User: I'm looking at a putative MarR family transcriptional regulator from Microscilla. The surface a nanobody covers here combines strands, the start of a helix and nearby loops: greasy and aromatic side chains in the middle, several arginines and lysines, and a few acidic residues at the edge. These are the two sequences.

Target: MPFKVNESIAYLLTQNAKRTRAHFARLMKEHQLDFGQAGWIVLSRLWEEDGLTQQEISKRACVAKPNISNYCEQLEQTNYIVRIQDDKDKRNYRIYLTRKGKEAESLSCALSQQAHREMCTGLNDEEITQLKHLLIKMLNG
Starting nanobody: QVQLQESGGGLVQPGGSLRLSCAASGTSDNLYLMGWYRQAPGKERELVASIHSSGHKNYAESVEGRFTISRDNVKNTLYLQMNSLKPEDTAMYYCRDLADNSWGQGTQVTVSS

Backbone model:
């Protein structure tokens, strides 16, 4: 059976992830959300649990800590978060949402869901459920 | 818009105590992330203590063990209990809603014999 790179799971996952991110970025721009994909990586974790350290965000998002630090700096400059030095580990910062950051959650999550629905237009509900299940199994080994 | 009003400052001798209060109005939310800052003459404003709605508290090293931050969510009021006061604690003390980036007008604390 001939090998075809474009039929590999790795290629298919990469292309679908790129398409979904492009959809979400377009929706964010249309709705004047200026934090971008980098900001989404941080904010989406804080919306689940506020007051995480940069190290905790790095671990949960599977993104290197220097990148998380840079993203947090950008979010602070645009008033989505505030950083407070952790008194138990003074080399680390705890990241808290501002009111602007908290207020961005509802629209941002709705746009993410819309981008996911648009990615899945060619699938029925049963196929979407099965796909999520299989991807979770694959991720967890 | 959150409005913040500090009170409880004054003149006190070294070793004495004061309790600062900060009444918050103009918001329906509980105090999410609040802090006390201070500014001594000729110095930059510095964070003294902060408290998050989860109960997590943070203190500057210079005041740890002597100052206690707390809040009363029913009264929408932030407190700073200051014990064992030293002349170097002399400063204007400001309440801040860090989540809204709002500041009070400040209350003077003077520690002098």
């Amino acid at each position: 059976m001939p090998f075809k790179v474009n039929e590999s799971i790795a290629y298919l996952l990469t292309q679908n992830a790129k398409r979904t991110r492009a959809h979400f970025a377009r929706l964010m721009k249309e709705h004047q959300l200026d934090f971008g994909q980098a900001g989404w990586i941080v904010l989406s974790r804080l919306w689940e649990e506020d007051g995480l350290t940069q190290q905790e965000i790095s671990k949960r998002a599977c993104v290197a800590k220097p990148n998380i630090s840079n993203y947090c700096e950008q979010l602070e400059q645009t008033n989505y978060i505030v950083r407070i030095q952790d008194d138990k580990d003074k080399r680390n910062y705890r990241i808290y949402l501002t009111r602007k950051g908290k207020e961005a959650e509802s629209l941002s999550c709705a746009l993410s869901q819309q981008a996911h629905r648009e990615m899945c237009t060619g699938l029925n509900d049963e196929e979407i459920t099965q796909l999520k299940h299989l991807l979770i199994k694959m991720l967890n080994g | 818009q959150v409005q913040l009003q500090e009170s409880g400052g004054g003149l006190v001798q070294p070793g004495g105590s004061l309790r600062l209060s900060c009444a918050a109005s103009g918001t329906s939310d509980n105090l999410y992330l609040m802090g006390w800052y201070r500014q001594a003459p000729g110095k930059e404003r510095e964070l003294v203590a902060s408290i998050h709605s989860s109960g997590h508290k943070n203190y500057a090293e210079s005041v740890e063990g002597r100052f206690t931050i707390s809040r009363d969510n029913v009264k929408n009021t932030l407190y700073l209990q200051m014990n064992s006061l030293k002349p170097e604690d002399t400063a204007m003390y400001y309440c801040r809603d860090l989540a809204d980036n709002s500041w009070g007008q400040g209350t003077q604390v003077t520690v002098s014999s």

Advisor: Number both sequentially from the first residue shown; the nanobody doesn't follow an antibody scheme. The structures and the outcomes alike are computer estimates based on predicted interfaces, and nobody has measured binding. At the start, the binder's D29, D97 and D100 form salt bridges with the target's R99. L33 lies against the target's Y96, while H52 and N58 reach its D50, Q85 and D87.

User: Begin with H56R in CDR2. H56 only grazes the target's R94 and Y96. What does a longer, positively charged side chain do?

Advisor: This variant ranks far higher in silico, so R56 enters the working design. R56 now lies along the target's R94, although the two carry like charges. Its extra length probably helps it reach, but the contacts don't fully account for so large a gain. The backbone of N30 also picks up an H-bond to R99.

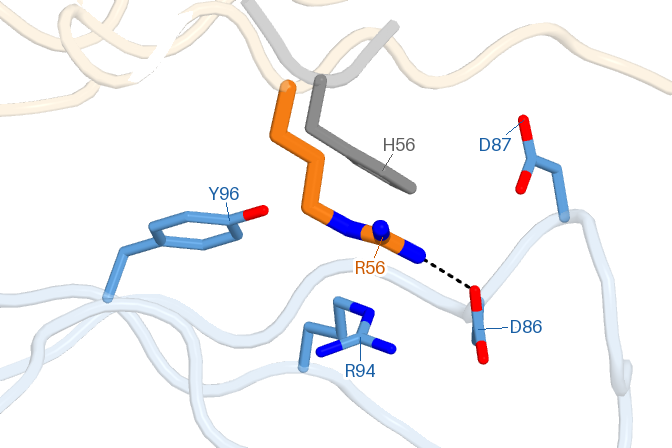
Close-up of H56R, with the old side chain gray, the new one orange and the target's D86, D87, R94 and Y96 blue. Each close-up shows one of several predicted models, with close polar atoms joined by dashes; some don't hold up in repeat predictions, and the text doesn't count them.

User: And H52R, also in CDR2? H52 hydrogen-bonds to the target's D50 and rests on Y96.

Advisor: It is predicted to destabilize the complex badly, and H52 stays. An arginine could in principle pair with acidic D50, yet the prediction no longer places the side chain with any confidence. Perhaps the bulkier residue doesn't fit where histidine did; the contacts can't confirm that.

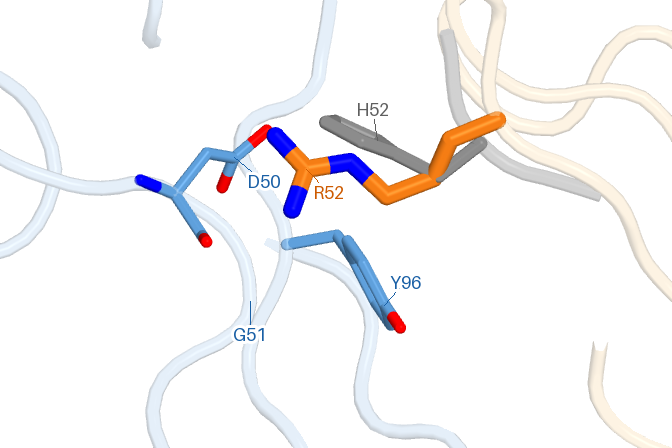
H52R laid onto the earlier design's pose, with the target's D50, G51 and Y96 drawn.

User: What about L33R+A99V? L33, in CDR1, sits against the target's I84 and Y96. A99, in CDR3, touches T98 and shares a backbone-to-backbone H-bond with R99.

Advisor: The pair underperforms the working design by a wide margin in silico and is dropped. Neither new side chain gets a trustworthy position. A charged arginine is likely a poor match for the greasy spot L33 occupies, but the mutations came together, so A99V may share the blame.

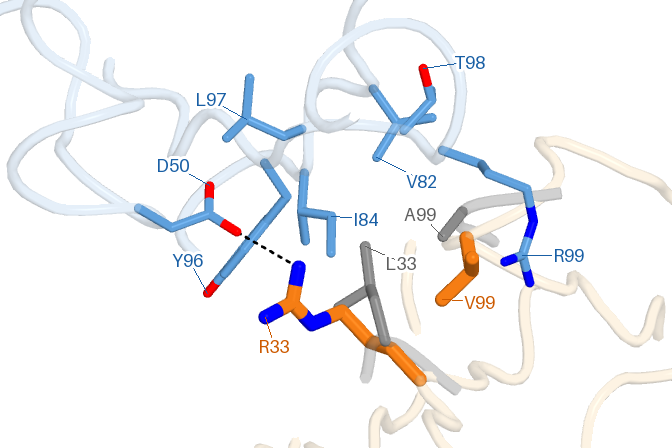
Close-up of L33R+A99V, showing the target's D50, V82, I84, Y96, L97, T98 and R99.

User: Now Y59F+D100T. Y59, in CDR2, makes a backbone H-bond to the target's D87, and D100, in CDR3, has a salt bridge with R99.

Advisor: This variant is predicted to bind more weakly, so both original residues remain. T100 still touches R99 but, being uncharged, cannot keep the salt bridge. F59 merely brushes D87, without the backbone H-bond. N30 and D97 lose their links to R99 as well. Losing the negative charge at 100 is a plausible cause, though the pair doesn't isolate it.

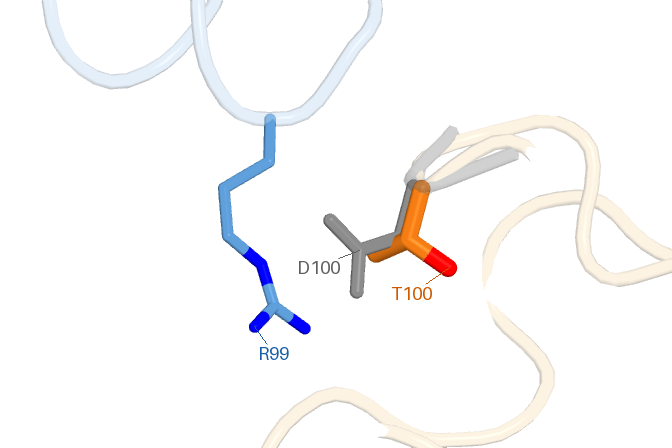
Close-up of the D100T part of Y59F+D100T, showing the target's R99.

User: Try Y32D+N58K. Y32, in CDR1, covers the target's K102 and hydrogen-bonds to the backbone of T98 and R99. N58, in CDR2, contacts I84 and D87 and hydrogen-bonds to the backbone of Q85.

Advisor: It ranks far lower in silico, and the working design is unchanged. The model is unsure where either new side chain goes. Aspartate is much smaller than tyrosine and has no ring to cover K102, which may matter, even though its charge is opposite to the lysine's. What N58K contributes can't be separated.

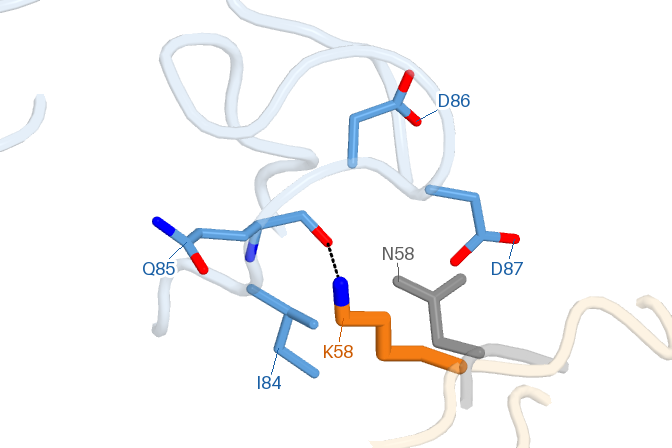
Close-up of the N58K part of Y32D+N58K, showing the target's I84, Q85, D86 and D87.

User: How does R56Y+D100Q do? That replaces the arginine lying along the target's R94 and the aspartate paired with R99.

Advisor: Far worse: the variant is predicted to bind much more weakly, and R56 and D100 are kept. Neither replacement is placed reliably. Glutamine has no charge with which to hold the salt bridge to R99, a likely cost, but the share belonging to R56Y is unknown.

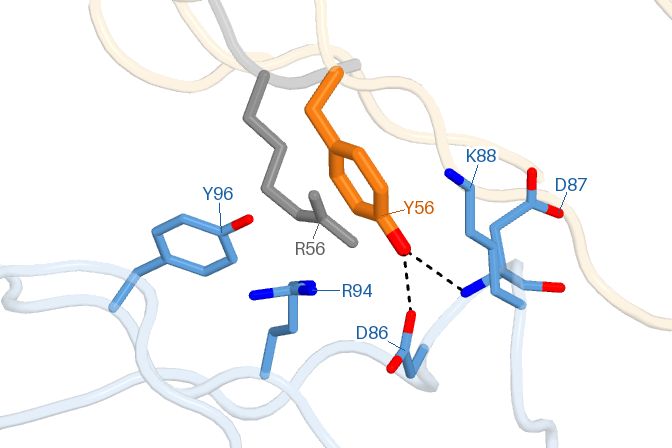
Close-up of the R56Y part of R56Y+D100Q, showing the target's D86, D87, K88, R94 and Y96.

User: R56S+N58M changes two CDR2 positions at once, beside the target's R94 and beside its I84, Q85 and D87. What happens?

Advisor: The complex is predicted to be strongly destabilized, so neither mutation is adopted. Again the new side chains have no dependable position. Serine is too short to replace arginine's reach, and methionine cannot hydrogen-bond to the Q85 backbone as asparagine does. Either loss could contribute.

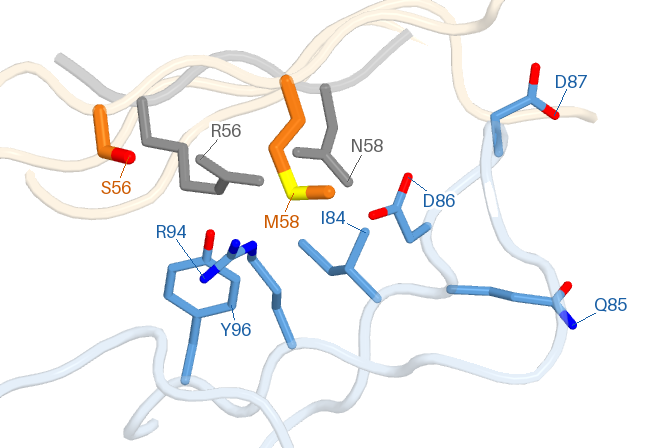
Close-up of R56S+N58M, showing the target's I84, Q85, D86, D87, R94 and Y96.

User: Next is N30P+A99Y. N30, in CDR1, has only its backbone H-bond to the target's R99, while A99 is a small CDR3 residue on T98.

Advisor: The pair outperforms the working design in silico, and both mutations are carried forward. Y99 spreads over L97, T98, R99 and K102 and keeps the backbone pairing with R99. P30 makes no lasting contact, and Y32 gives up its contacts with T98, R99 and K102, while D29 regains a salt bridge with R99. The broad new tyrosine surface is the likeliest benefit, though N30P isn't tested alone.

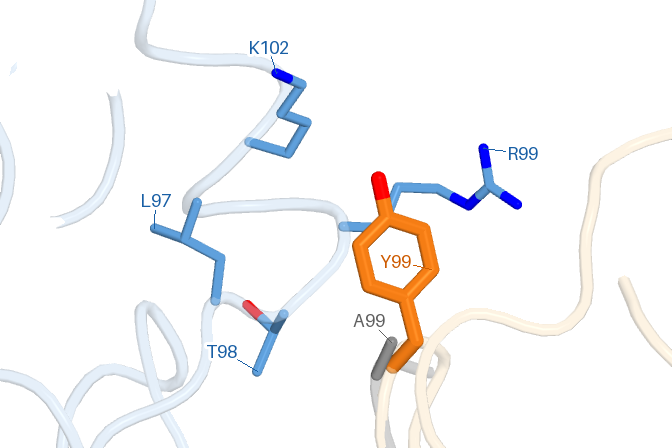
Close-up of the A99Y part of N30P+A99Y, showing the target's L97, T98, R99 and K102.

User: With that as the working design, what does D29T+N58Q do? D29 pairs with the target's R99, and N58 hydrogen-bonds to the backbone of Q85 and D87.

Advisor: It ranks lower in silico, so D29 and N58 stay. T29 lacks the charge for a salt bridge and hardly meets R99. Q58 skims several residues without keeping asparagine's H-bonds, and D100 loses its packing against R99. The lost charge at 29 probably hurts, but the two mutations can't be told apart.

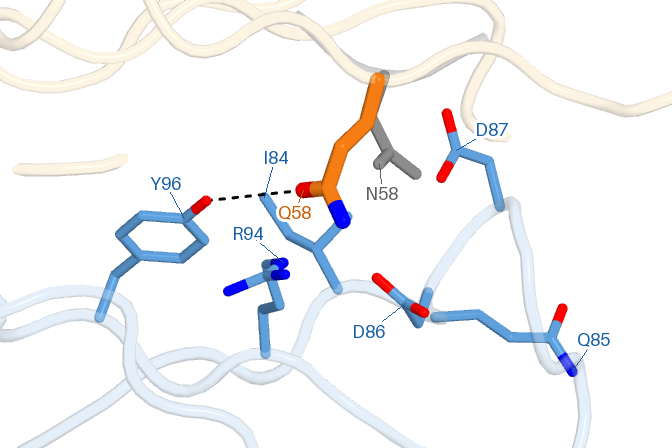
Close-up of the N58Q part of D29T+N58Q, showing the target's I84, Q85, D86, D87, R94 and Y96.

User: L33F+S53K, then. L33 sits on the target's I84 and Y96; S53, in CDR2, has no steady contact.

Advisor: This variant is predicted to bind more tightly, and it becomes the working design. F33 keeps I84 and Y96 and adds V82, which suits a larger aromatic side chain on a greasy patch. K53 still touches nothing steadily, so its role is unclear. T27 and S28 gain H-bonds to R99 and D29 now packs there too, while Y99 lets go of L97.

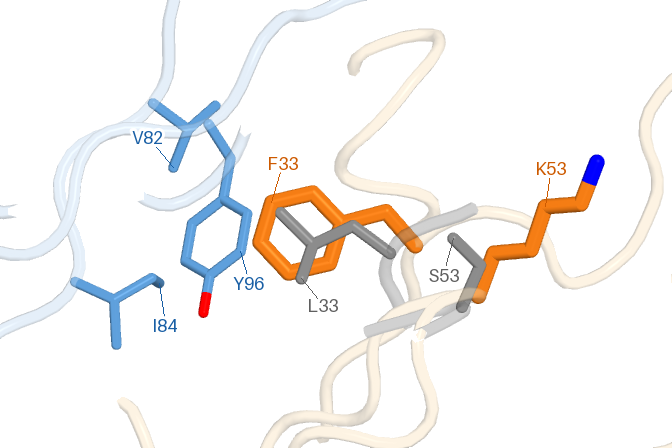
Close-up of L33F+S53K, showing the target's V82, I84 and Y96.

User: From there, N58S+L98I? N58 now also hydrogen-bonds to D87 itself, and L98, in CDR3, lightly meets the target's V82 and T98.

Advisor: The pair underperforms in silico and isn't kept. S58 retains the H-bond to the Q85 backbone but, being smaller, loses the packing on I84 and D87. I98 settles on V82, and the framework's E64 gains a salt bridge with K90. Against that, S28 and D29 lose their contacts with R99, a plausible reason for the drop. Which mutation causes it is open.

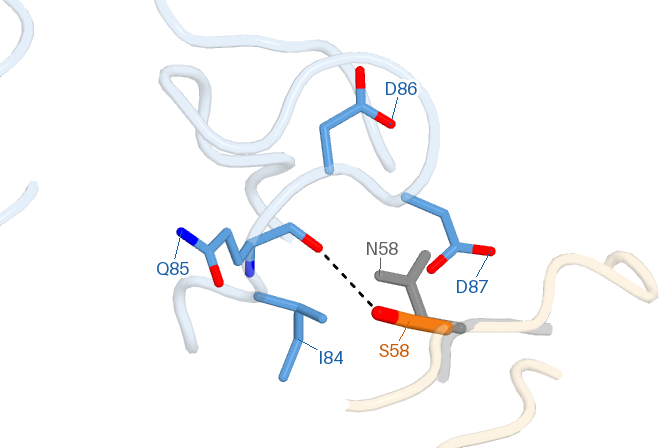
Close-up of the N58S part of N58S+L98I, showing the target's I84, Q85, D86 and D87.

User: And L98T+Y99L, side by side in CDR3?

Advisor: It ranks far lower in silico, leaving L98 and Y99 in place. Curiously, L99 touches the same target residues as Y99 did: T98, R99 and K102. T98 of the binder still just meets V82. Elsewhere, S28 loses R99, F33 loses V82 and L47 loses I84, while D29 and Y32 find new partners in K102 and D50. Losing the aromatic ring may matter, but the contacts at 99 don't show it.

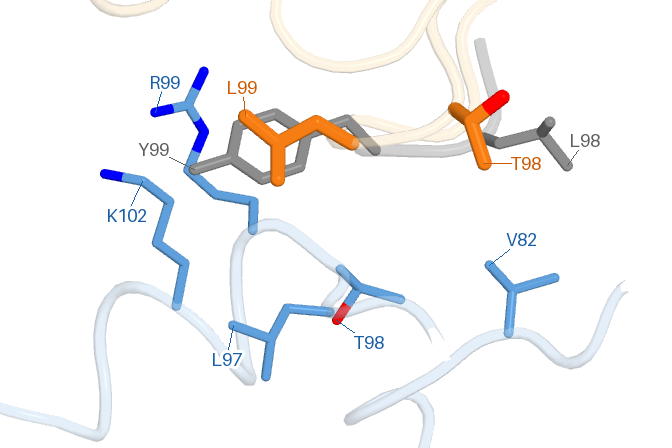
Close-up of L98T+Y99L, showing the target's V82, L97, T98, R99 and K102.

User: Can N58S be judged alone?

Advisor: Yes, and it ranks level with the working design in silico, so N58 is simply retained. S58 keeps an H-bond to D87 but loses the one to the Q85 backbone and the packing on I84 and D87; D29 also stops packing on R99. Those losses carry little predicted cost. That suggests the earlier drop with N58S+L98I came from L98I or from the combination.

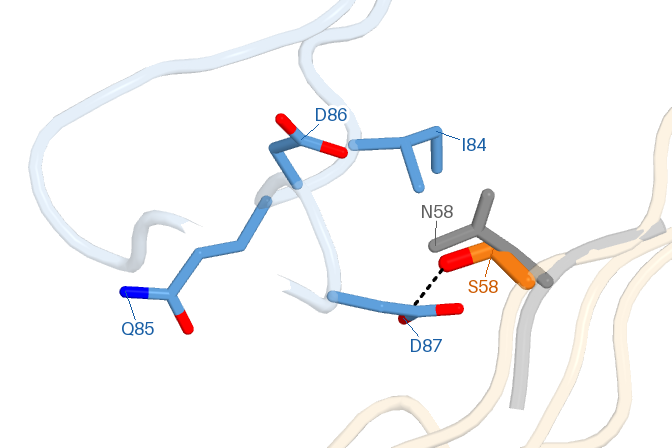
Close-up of N58S, showing the target's I84, Q85, D86 and D87.

User: What of D29Y+D100E, at two aspartates that pair with the target's R99?

Advisor: The variant is predicted to destabilize the complex, and both aspartates stay. E100 keeps its acid and its salt bridge with R99. Y29, with no negative charge, finds no lasting partner, and T27 and S28 lose their H-bonds to R99. The contacts therefore point more towards D29Y, without proving it.

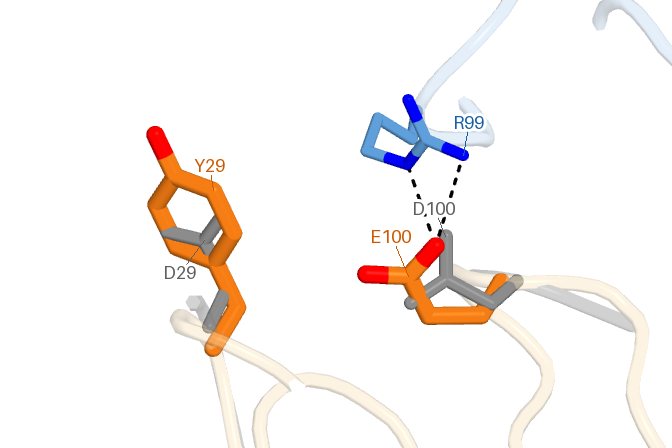
Close-up of D29Y+D100E, showing the target's R99.

User: How about Y99A+N101D? N101, also in CDR3, comes only lightly near the target's N79.

Advisor: It ranks much lower in silico, so neither is adopted. A99 keeps T98 and the backbone pairing with R99 but is too small to cover K102. D101 has no steady contact. Y32 takes up K102 and D50, yet T27 and S28 lose R99. The lost tyrosine surface is a reasonable suspect, with N101D unresolved.

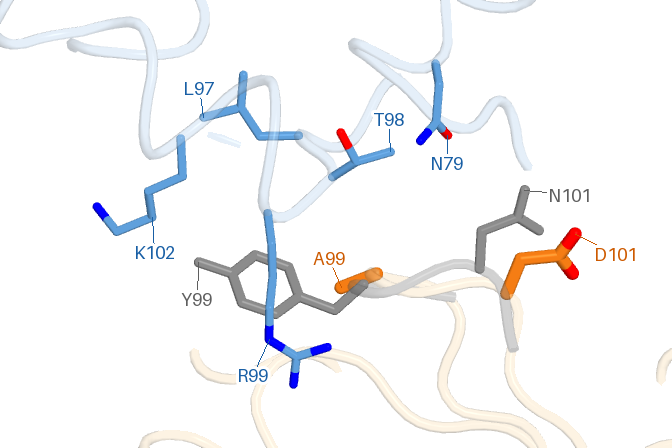
Close-up of Y99A+N101D, showing the target's N79, L97, T98, R99 and K102.

User: D29R+Y99D swaps charge in at both places. Does that work beside R99 and K102?

Advisor: No, it is predicted to bind far more weakly, and the working design stands. Neither side chain is placed with confidence. R29 would bring a positive charge towards the target's R99, where like charges repel. D99 could attract the basic residues but lacks tyrosine's size and ring. The two effects aren't separated.

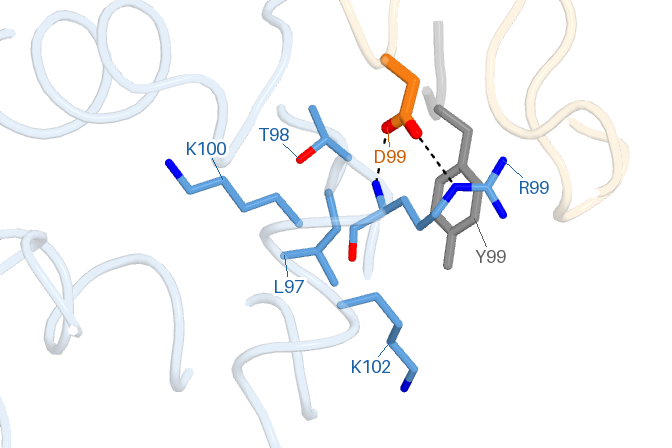
Close-up of the Y99D part of D29R+Y99D, showing the target's L97, T98, R99, K100 and K102.

User: Then Y99E by itself, with a longer acidic side chain?

Advisor: It too falls far below the working design in silico, and Y99 remains. This time the mutation stands alone, so the predicted loss belongs to it. E99 gets no reliable position. Opposite charge near R99 and K102 evidently doesn't make up, in the prediction, for losing the uncharged aromatic surface.

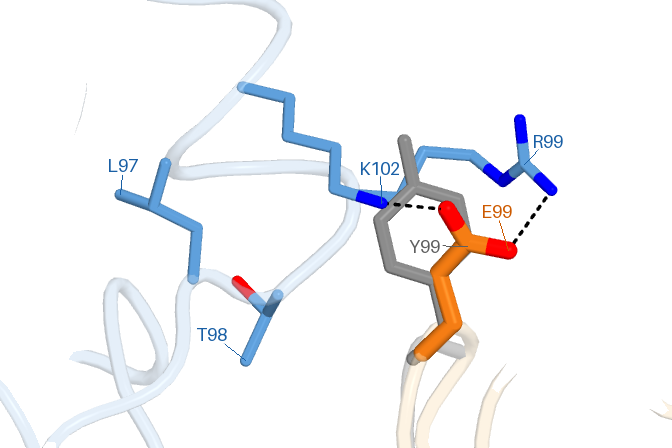
Close-up of Y99E, showing the target's L97, T98, R99 and K102.

User: And Y99M, which is uncharged and fairly large?

Advisor: Y99M ranks lower in silico, though not as drastically as Y99E, so it isn't taken up. M99 meets T98, R99 and K102 just as tyrosine does and keeps the backbone pairing. The visible losses are in CDR1, where T27, S28 and D29 let go of contacts with R99. A preference for an aromatic ring at 99 fits, but remains an inference.

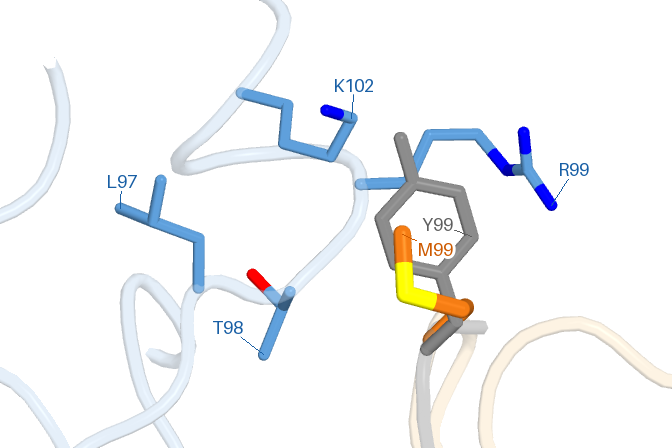
Close-up of Y99M, showing the target's L97, T98, R99 and K102.

User: So which design comes out on top, and how does it differ from the start?

Advisor: The best is the working design reached with L33F+S53K. It carries N30P, L33F, S53K, H56R and A99Y, and is predicted to bind far more tightly than the starting nanobody, with moderate confidence in the modelled interface.

Final nanobody: QVQLQESGGGLVQPGGSLRLSCAASGTSDPLYFMGWYRQAPGKERELVASIHKSGRKNYAESVEGRFTISRDNVKNTLYLQMNSLKPEDTAMYYCRDLYDNSWGQGTQVTVSS

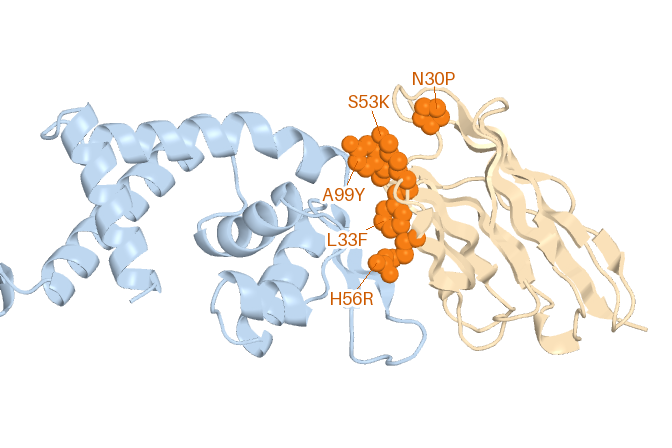
The whole final complex, target pale blue and binder pale orange, with the side chains that differ from the start as orange spheres.

User: What does this target want from a binder, then?

Advisor: The predictions favor a large aromatic side chain at 99, over the target's T98, R99 and K102. Glutamate and methionine both lose there on their own, and alanine, leucine and aspartate lose in pairs. At 33 they favor a greasy residue, with phenylalanine ahead of leucine over V82, I84 and Y96; arginine appears only in a losing pair.

The target's R99 is the anchor for acids. Aspartate at 29 and 100 suits it, and every variant that removes either charge ranks lower, though always alongside a second mutation. Glutamate at 100 keeps the salt bridge, so it isn't ruled out. Adding positive charge at 29 looks unwise.

In CDR2, arginine at 56 is clearly favored over histidine, despite the neighbouring R94, and histidine at 52 over arginine. Position 58 is more forgiving: a small polar serine matches asparagine, while lysine, methionine and glutamine were seen only in losing pairs. The benefits of N30P and S53K remain unproven, since neither was tested alone and neither new residue holds a steady contact.